Side-chain replacements in a nanobody designed against RseP

The target was a segment of RseP, the regulator of sigma-E protease of Enterobacteriaceae. The site combined a largely hydrophobic helix with neighbouring strands and loops that offered backbone groups and charged side chains. All structures and binding effects described here were computed, and none were measured.

Target sequence: GSGPQIEPVLENVQPNSAASKAGLQAGDRIVKVDGQPLTQWVTFVMLVRDNPGKSLALEIERQGSPLSLTLIPESKPGNGKAIGFVGIEPKVI

Starting nanobody (VHH) sequence: EVQLVESGGGLVKPGGSLRLSCAASGRTFSRNGLAWFRQAPGKEREFVSAIIISGITDYADSVKGRFTISRDNAKNSLYLQMNSLRAEDTAVYYCAASKYDEFVTEESDFDYWGQGTLVTVSS

The two are predicted to dock like this:
């Protein structure tokens, strides 16, 4: 495979975003969403997109320590239906 | 600052094909979500297609099945293959980039814009 490698680690979090309001920070690693281990970054992207306005229970690792946060994606206009948006930039290798 | 330059526009008959390219200068595209927008005369600029960093794509309903978005990070380029062109596809086509790996469809969500390439579909 030659596609980009994307770690489930945040490179940046947009100010005044749903991610920022949830307490997410650069360097956080997303470990679980709604109790399910996150094995692929793309799964997180689709969960966010598909859940505008719905609480997602996150378990993250920050500086080696576990932390639980609640993320509520902002509802944005999509292509035919509303989509969720949180304002994050992933670490890309 | 990223500068985006579109190319490949031109005059084509209905049912024809064109391939648009967008090249970035000064930076890599690999950390950007990318999109095409278009603006027909007298109309607001509208979303056409997007490809996010992870490679997932989206299309406006009016172009699904006819247009294909793709990216080549090694060449720092974005493409739009346009098939089965119709008169209503006539517009200036714009390349845009965002810093998100999330789908966005509004102009305000994109940080960088090209100057556009004209596509005219006329019998």
């Amino acid at each position: 495979g030659s596609g980009p490698q994307i770690e489930p680690v945040l490179e940046n979090v947009q100010p005044n975003s749903a991610a920022s309001k949830a307490g997410l920070q650069a360097g956080d690693r997303i470990v679980k969403v709604d109790g399910q281990p996150l094995t692929q970054w793309v799964t997180f992207v689709m969960l966010v997109r598909d859940n505008p306005g719905k609480s997602l229970a996150l378990e993250i690792e920050r500086q080696g320590s576990p932390l639980s946060l609640t993320l509520i994606p902002e509802s944005k206009p999509g292509n035919g239906k509303a989509i969720g948006f949180v304002g994050i930039e992933p670490k890309v290798i | 600052e990223v500068q985006l330059v579109e190319s490949g526009g031109g005059l084509v008959k209905p049912g024809g094909s064109l391939r648009l390219s967008c090249a970035a200068s000064g930076r890599t595209f690999s950390r950007n979500g990318l999109a095409w927008f278009r603006q027909a005369p007298g109309k607001e600029r509208e979303f056409v297609s997007a490809i996010i960093i992870s490679g997932i794509t989206d299309y406006a309903d009016s172009v699904k099945g006819r247009f294909t978005i793709s990216r080549d990070n090694a060449k720092n380029s974005l493409y739009l293959q346009m098939n089965s062109l119709r008169a209503e596809d006539t517009a200036v086509y714009y390349c845009a980039a965002s810093k998100y790996d999330e789908f966005v469809t509004e102009e305000s969500d994109f940080d960088y814009w090209g100057q556009g390439t004209l596509v005219t579909v006329s019998s």

Numbering ran sequentially along each chain, without an antibody scheme. All replacements were in the binder, and each mutant was made from and compared with the reference, the best design up to that point. Replacements were carried forward only where stated.

The first mutant changed Glu106 to Trp and Asp109 to Trp in CDR3. Each acid had formed a salt bridge with target Lys76, and Glu106 also lay against target Pro77. The predicted affinity conferred by the pair trailed that of the reference. No reliable binding pose emerged; lost charge pairing and added bulk were both plausible causes.

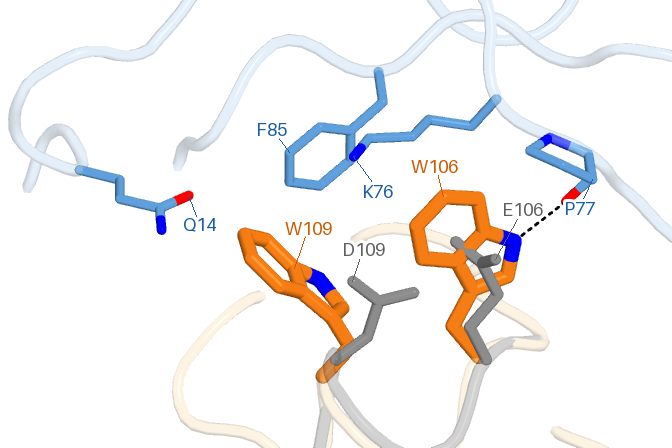
Glu106 to Trp and Asp109 to Trp near target Lys76 and Pro77, with old side chains gray, new ones orange and target residues blue. The close-ups each come from a single predicted structure, whose polar contacts are dashed; the discussion ignores those that don't recur across predictions.

Ile53 to Trp in CDR2 was combined with Thr105 to Gly in CDR3. The isoleucine had touched target Ile6, while the threonine met target Gly78 and hydrogen-bonded to the target Pro77 backbone. Versus the reference, this mutant was predicted to bind worse. Its placement was uncertain, so neither replacement could be singled out.

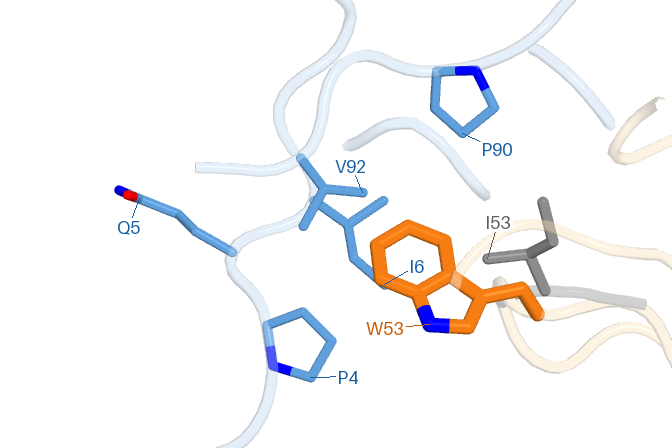
Ile53 to Trp near target Ile6, Pro90 and Val92.

Arg31 to Leu altered a CDR1 residue that hydrogen-bonded to the backbone of target Val92. Of the reference and the mutant, neither was the better predicted binder. Leucine made no lasting target contact, and binder Glu106 lost its salt bridge. New contacts from binder Ile56 and Asp58 to target Val45 and Asn79, respectively, may have compensated.

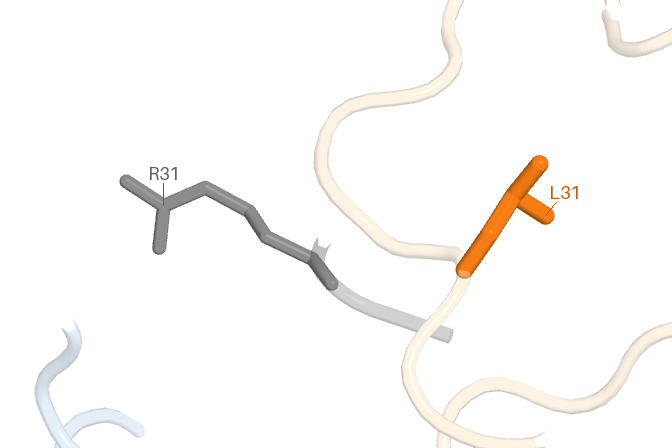
Arg31 to Leu, with the old binder overlaid on the new pose and no target residue near enough to draw.

Ser30 to Gly in CDR1 accompanied Phe103 to Tyr in CDR3. The serine had no persistent contact, and the phenylalanine rested on target Arg49. The mutant's computed affinity fell below that of the reference. Tyrosine added a hydrogen bond to that arginine, but binder Thr105 and Glu106 lost their polar links to target Pro77 and Lys76, possibly outweighing gains here and elsewhere.

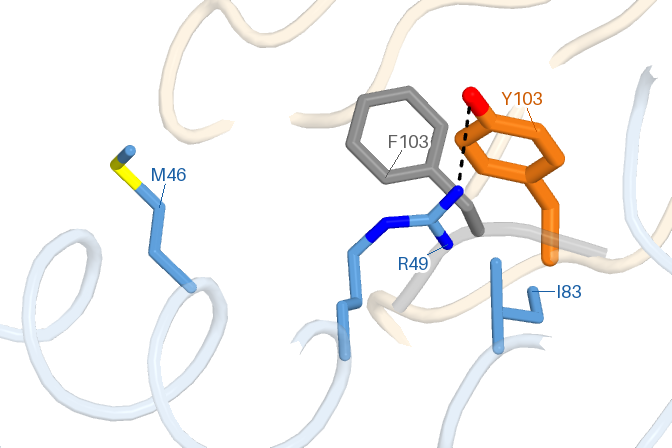
Phe103 to Tyr near target Met46, Arg49 and Ile83.

Ser54 to Val in CDR2 came with Tyr100 to Val in CDR3. The serine had grazed target Ile6 and Val42, and the tyrosine lay on target Gln14 and Phe85. Versus the reference, the mutant was predicted to bind better, and both replacements were kept. Val54 settled against the hydrophobic pair, while Val100 additionally reached target Gly87 and Ile88. Binder Asp101 gained a main-chain hydrogen bond with target Ile88, and binder Arg31 a salt bridge with target Glu89. Closer seating of the loops was a likely explanation, although neither valine could be credited alone.

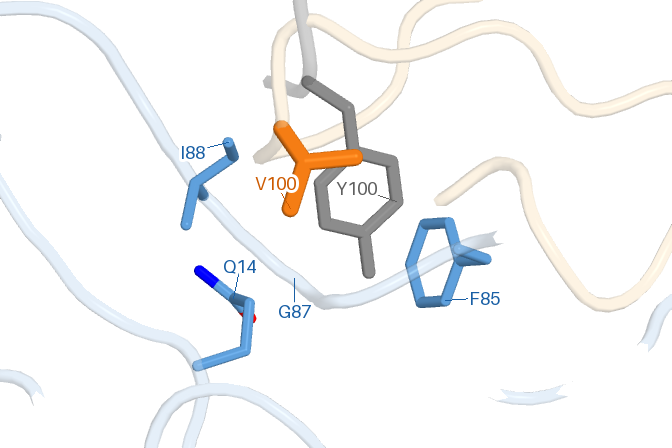
Tyr100 to Val near target Gln14, Phe85, Gly87 and Ile88.

Val54 to Gly and Val100 to Phe revisited these contacts around target Ile6 and Phe85. Of the two designs, the reference was the better modelled binder. Glycine only brushed the target, phenylalanine missed target Gly87 and Ile88, and the new bonds of binder Arg31 and Asp101 disappeared, suggesting that the closer seating had been undone.

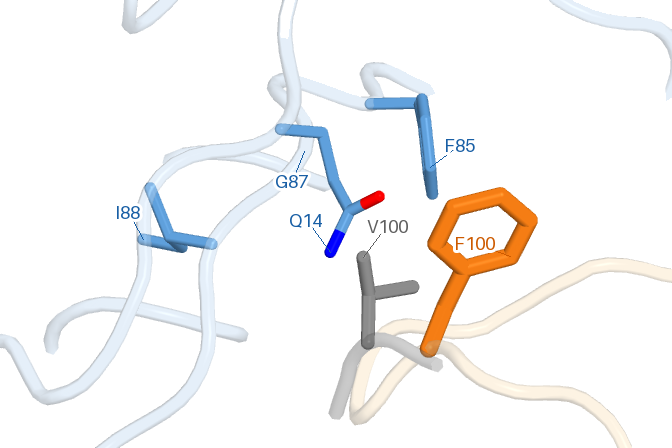
Val100 to Phe near target Gln14, Phe85, Gly87 and Ile88.

Glu106 to Phe replaced the acid that paired with target Lys76 and touched target Pro77. The predicted affinity trailed that of the reference. The ring still met the proline, but binder Thr105 lost its hold on target Pro77 and Gly78. Disturbance of this neighbour may have mattered more than the missing charge.

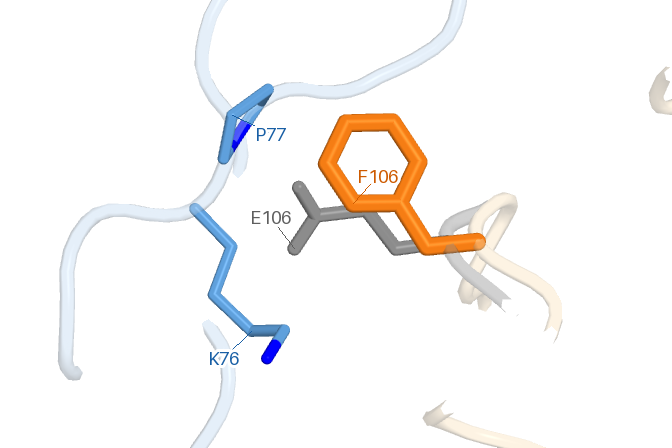
Glu106 to Phe near target Lys76 and Pro77.

Glu106 to Thr changed the same acid, together with Val54 to Gly at the contact with target Ile6 and Val42. Versus the reference, the mutant was expected to bind about equally well. Both new residues made only glancing contacts, while binder Thr105 kept its own. The salt bridge from position 106 therefore appeared dispensable.

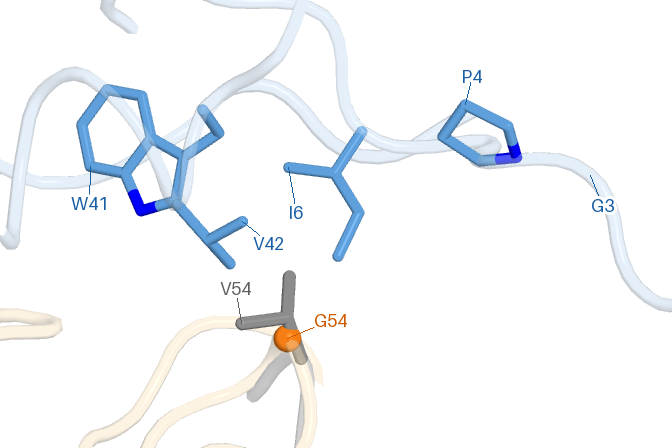
Val54 to Gly near target Pro4, Ile6 and Val42.

Asp101 to Val and Glu102 to Phe lay in CDR3. The aspartate had hydrogen-bonded to target Trp41 and the target Ile88 backbone, and touched target Pro90. The glutamate had rested on target Phe85 and hydrogen-bonded to the backbone of target Val86, Gly87 and Ile88. Of the two designs, the reference was by far the better predicted binder. No dependable pose was found, plausibly because nonpolar side chains could not replace the carboxylates' hydrogen bonds.

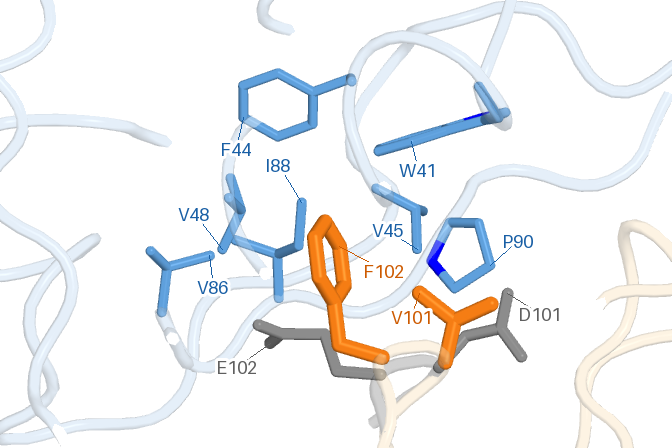
Asp101 to Val and Glu102 to Phe near target Trp41, Val86 and Ile88.

Asp101 to Tyr and Glu102 to Arg exchanged the same partners of target Trp41 and the nearby backbone. The computed affinity fell far short of that of the reference. The pose was again unresolved. Both new side chains could form hydrogen bonds, so size or charge probably mattered beyond polarity alone.

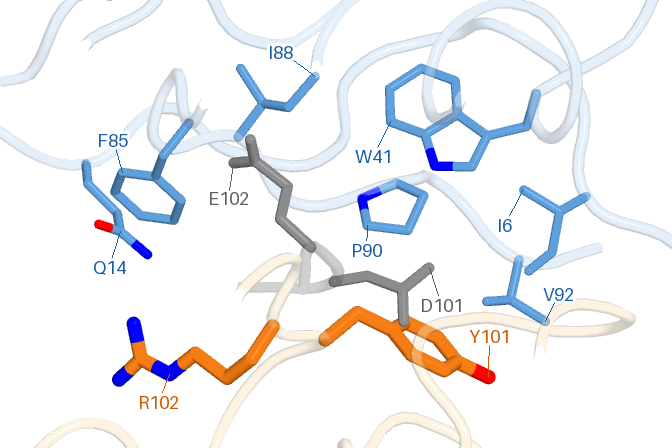
Asp101 to Tyr and Glu102 to Arg near target Trp41, Phe85 and Ile88.

Gly33 to Ala in CDR1 was paired with Ile56 to Ser in CDR2. The glycine had no stable target contact, and the isoleucine by now only skimmed target Val42 and Met46. Versus the reference, the mutant was predicted to bind better, and both replacements were carried forward. Alanine stayed off the target, serine grazed target Val42, and binder Phe103 gained contact with target Met46. These small changes did not clearly explain the gain.

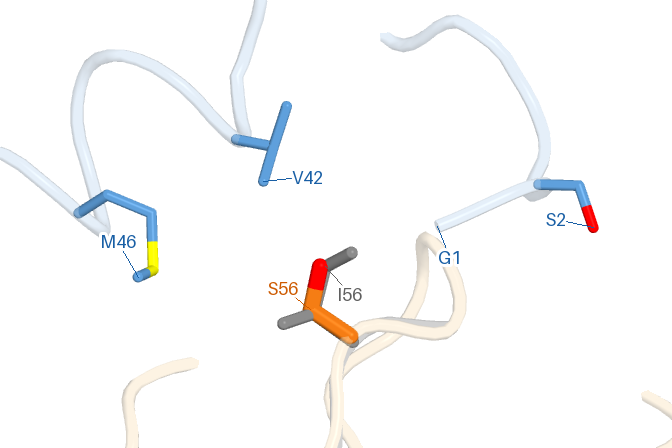
Ile56 to Ser near target Val42 and Met46.

Val100 to Tyr restored the starting residue where valine touched target Gln14, Phe85, Gly87 and Ile88. Between mutant and reference, the prediction favored neither. Tyrosine now kept all those contacts, and the backbone of binder Lys99 hydrogen-bonded to target Gln14. In this background, the position apparently accommodated either side chain.

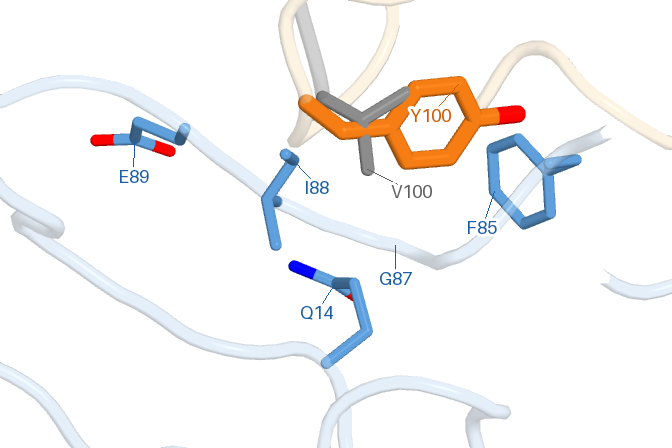
Val100 to Tyr near target Gln14, Phe85 and Ile88.

Val100 to Ile and Asp101 to Lys changed the neighbours resting on target Phe85 and Trp41, respectively. The predicted affinity lay far below that of the reference. The mutant could not be placed reliably. Charge reversal seemed a likelier cause than the conservative isoleucine, though the two were not separated.

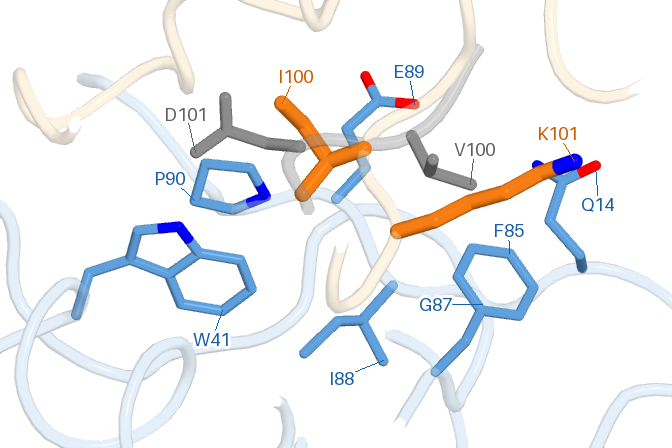
Val100 to Ile and Asp101 to Lys, overlaid on the earlier design's pose, near target Trp41, Phe85 and Ile88.

Val54 to Gly, now alone, removed the side chain lying against target Ile6 and Val42. Versus the reference, it was modelled to bind about as well. Glycine merely brushed target Pro4, and binder Arg31 left target Glu11. The remaining interface seemed able to absorb these losses.

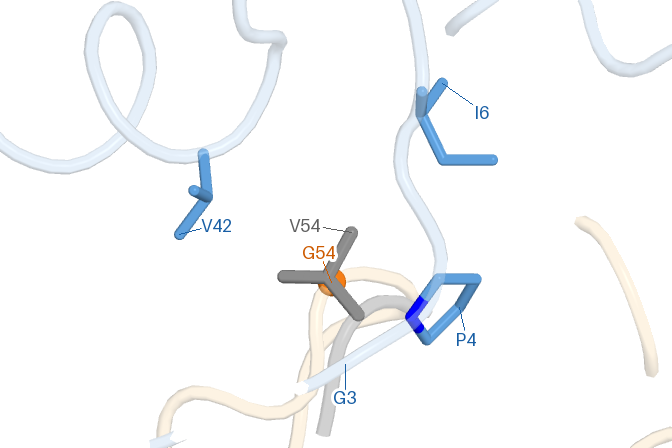
Val54 to Gly near target Pro4, Ile6 and Val42.

Asp101 to Pro was combined with Val104 to Leu, also in CDR3. The aspartate had bonded to target Trp41 and Ile88, and the valine leaned on target Phe85. Of the two designs, the reference was much the better predicted binder. No trustworthy pose resulted. Proline's lack of both a carboxylate and a backbone NH offered a likely reason, although leucine may have contributed.

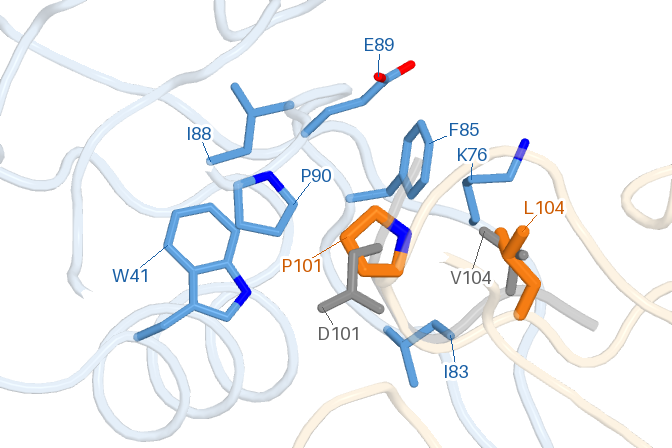
Asp101 to Pro and Val104 to Leu near target Trp41, Phe85 and Ile88.

Val54 to Gly and Val100 to Tyr were then made together, at the contacts around target Ile6 and Phe85. Their computed affinity trailed that of the reference. Glycine only grazed target Gly3 and Pro4, tyrosine missed target Gly87 and Ile88, and binder Glu106 lost its salt bridge. Each replacement had been neutral alone, so either valine may have maintained the fit when the other was absent.

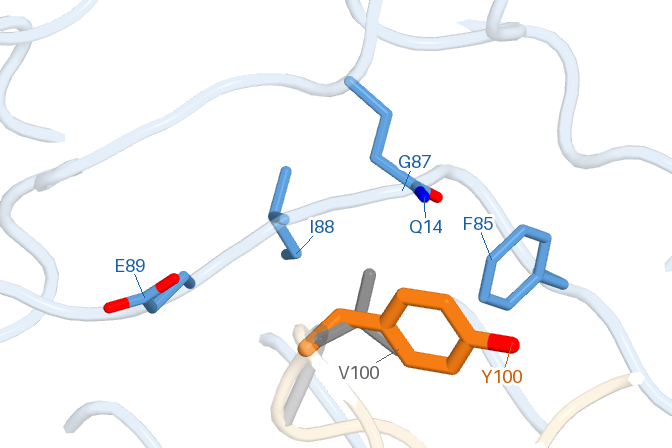
Val100 to Tyr near target Gln14, Phe85, Gly87 and Ile88.

Asp101 to Arg changed only the residue bonded to target Trp41 and Ile88. Versus the reference, the mutant was predicted to bind far worse. Arginine lay against target Glu89 and Pro90 without those hydrogen bonds, and binder Arg31 lost its salt bridge. This isolated the importance of position 101, where a short acid apparently fitted as a long cation could not.

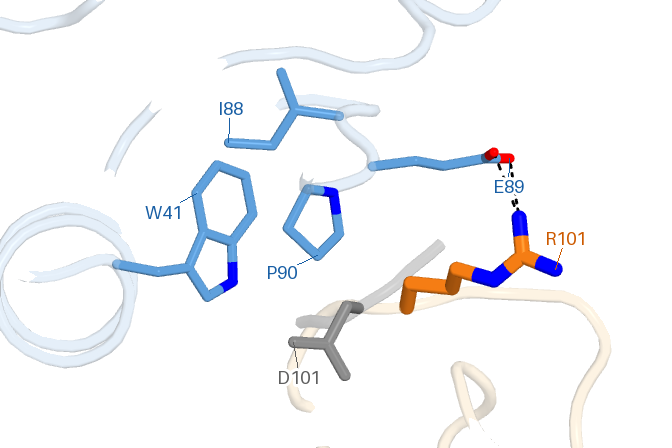
Asp101 to Arg near target Trp41, Ile88, Glu89 and Pro90.

Arg31 to His came with Glu102 to Tyr. The arginine had paired with target Glu89, and the glutamate with the target backbone from Val86 to Ile88. Of the two designs, the reference was the better computed binder by a wide margin. The pose was indeterminate. Loss of a carboxylate suited to backbone NH groups was a plausible cause, but the histidine could have shared responsibility.

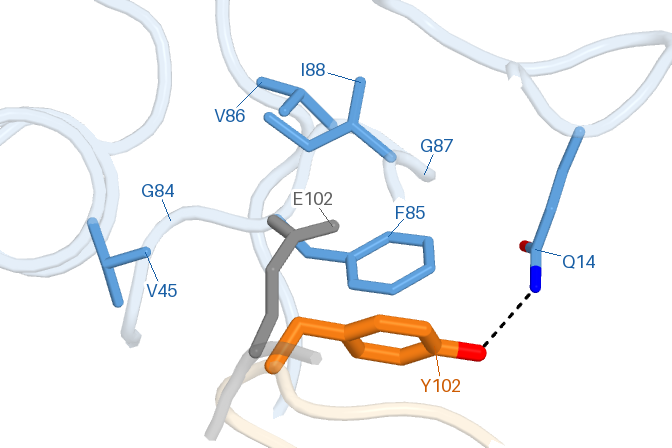
Glu102 to Tyr near target Phe85, Val86, Gly87 and Ile88.

Val104 to Gly removed a side chain resting on target Phe85. The predicted affinity exceeded that of the reference, and the replacement was kept. Glycine itself scarcely met the target. Binder Arg27 and Arg31 gained salt bridges with target Glu89 and Glu11, respectively, and binder Phe103 traded its contact with target Met46 for a backbone hydrogen bond to target Arg49. Binder Glu106 lost its salt bridge. A more flexible CDR3 may have let the nanobody settle more favorably.

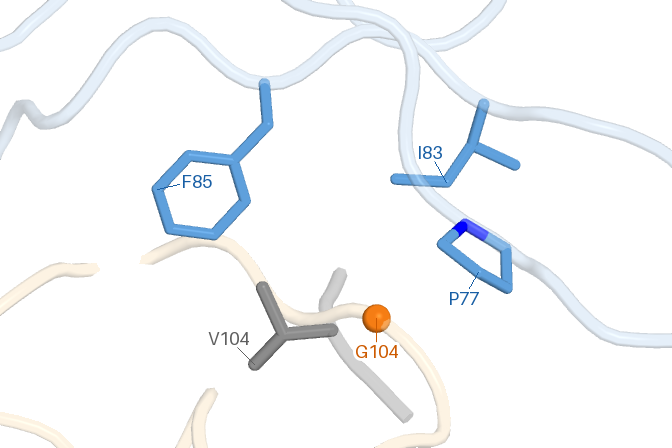
Val104 to Gly near target Pro77, Ile83 and Phe85.

This last mutant was the best design overall, carrying Gly33 to Ala, Ser54 to Val, Ile56 to Ser, Tyr100 to Val and Val104 to Gly. It was predicted to bind far better than the starting nanobody, with a confidently modelled interface.

Final sequence: EVQLVESGGGLVKPGGSLRLSCAASGRTFSRNALAWFRQAPGKEREFVSAIIIVGSTDYADSVKGRFTISRDNAKNSLYLQMNSLRAEDTAVYYCAASKVDEFGTEESDFDYWGQGTLVTVSS

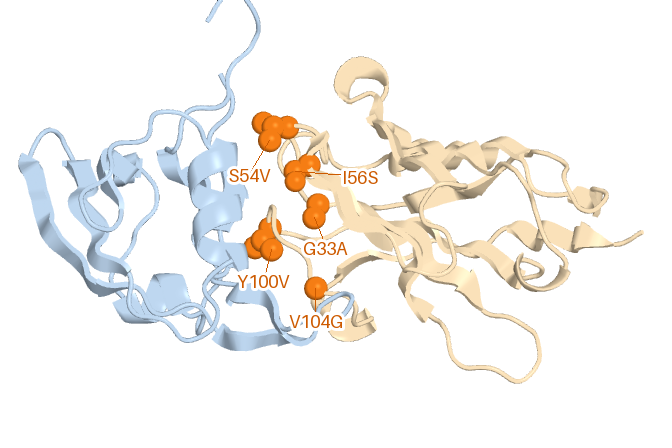
The final complex, with the target pale blue, the binder pale orange and side chains differing from the start as orange spheres.

The predictions favored an acidic centre in CDR3, with binder Asp101 against target Trp41 and Ile88, and binder Glu102 against the target backbone from Val86 to Ile88. Every mutant lacking either acid was predicted to bind far worse, although Glu102 was never replaced alone. Around this centre, binder Arg27 and Arg31 met the target's Glu11 and Glu89 patch, binder Asp58 and Phe103 met target Arg49, binder Thr105 held the target Pro77 backbone, and binder Asp109 paired with target Lys76.

Elsewhere in the binder, the predictions favored compact residues: valine at 54 and 100, with at least one retained, glycine at 104, and Ala33 together with Ser56. They disfavored a large aromatic at 106, where threonine was tolerated. Tryptophan at 53 or 109, tyrosine at 103 and glycine at 105 also accompanied weaker predicted binding, but were seen only alongside other replacements.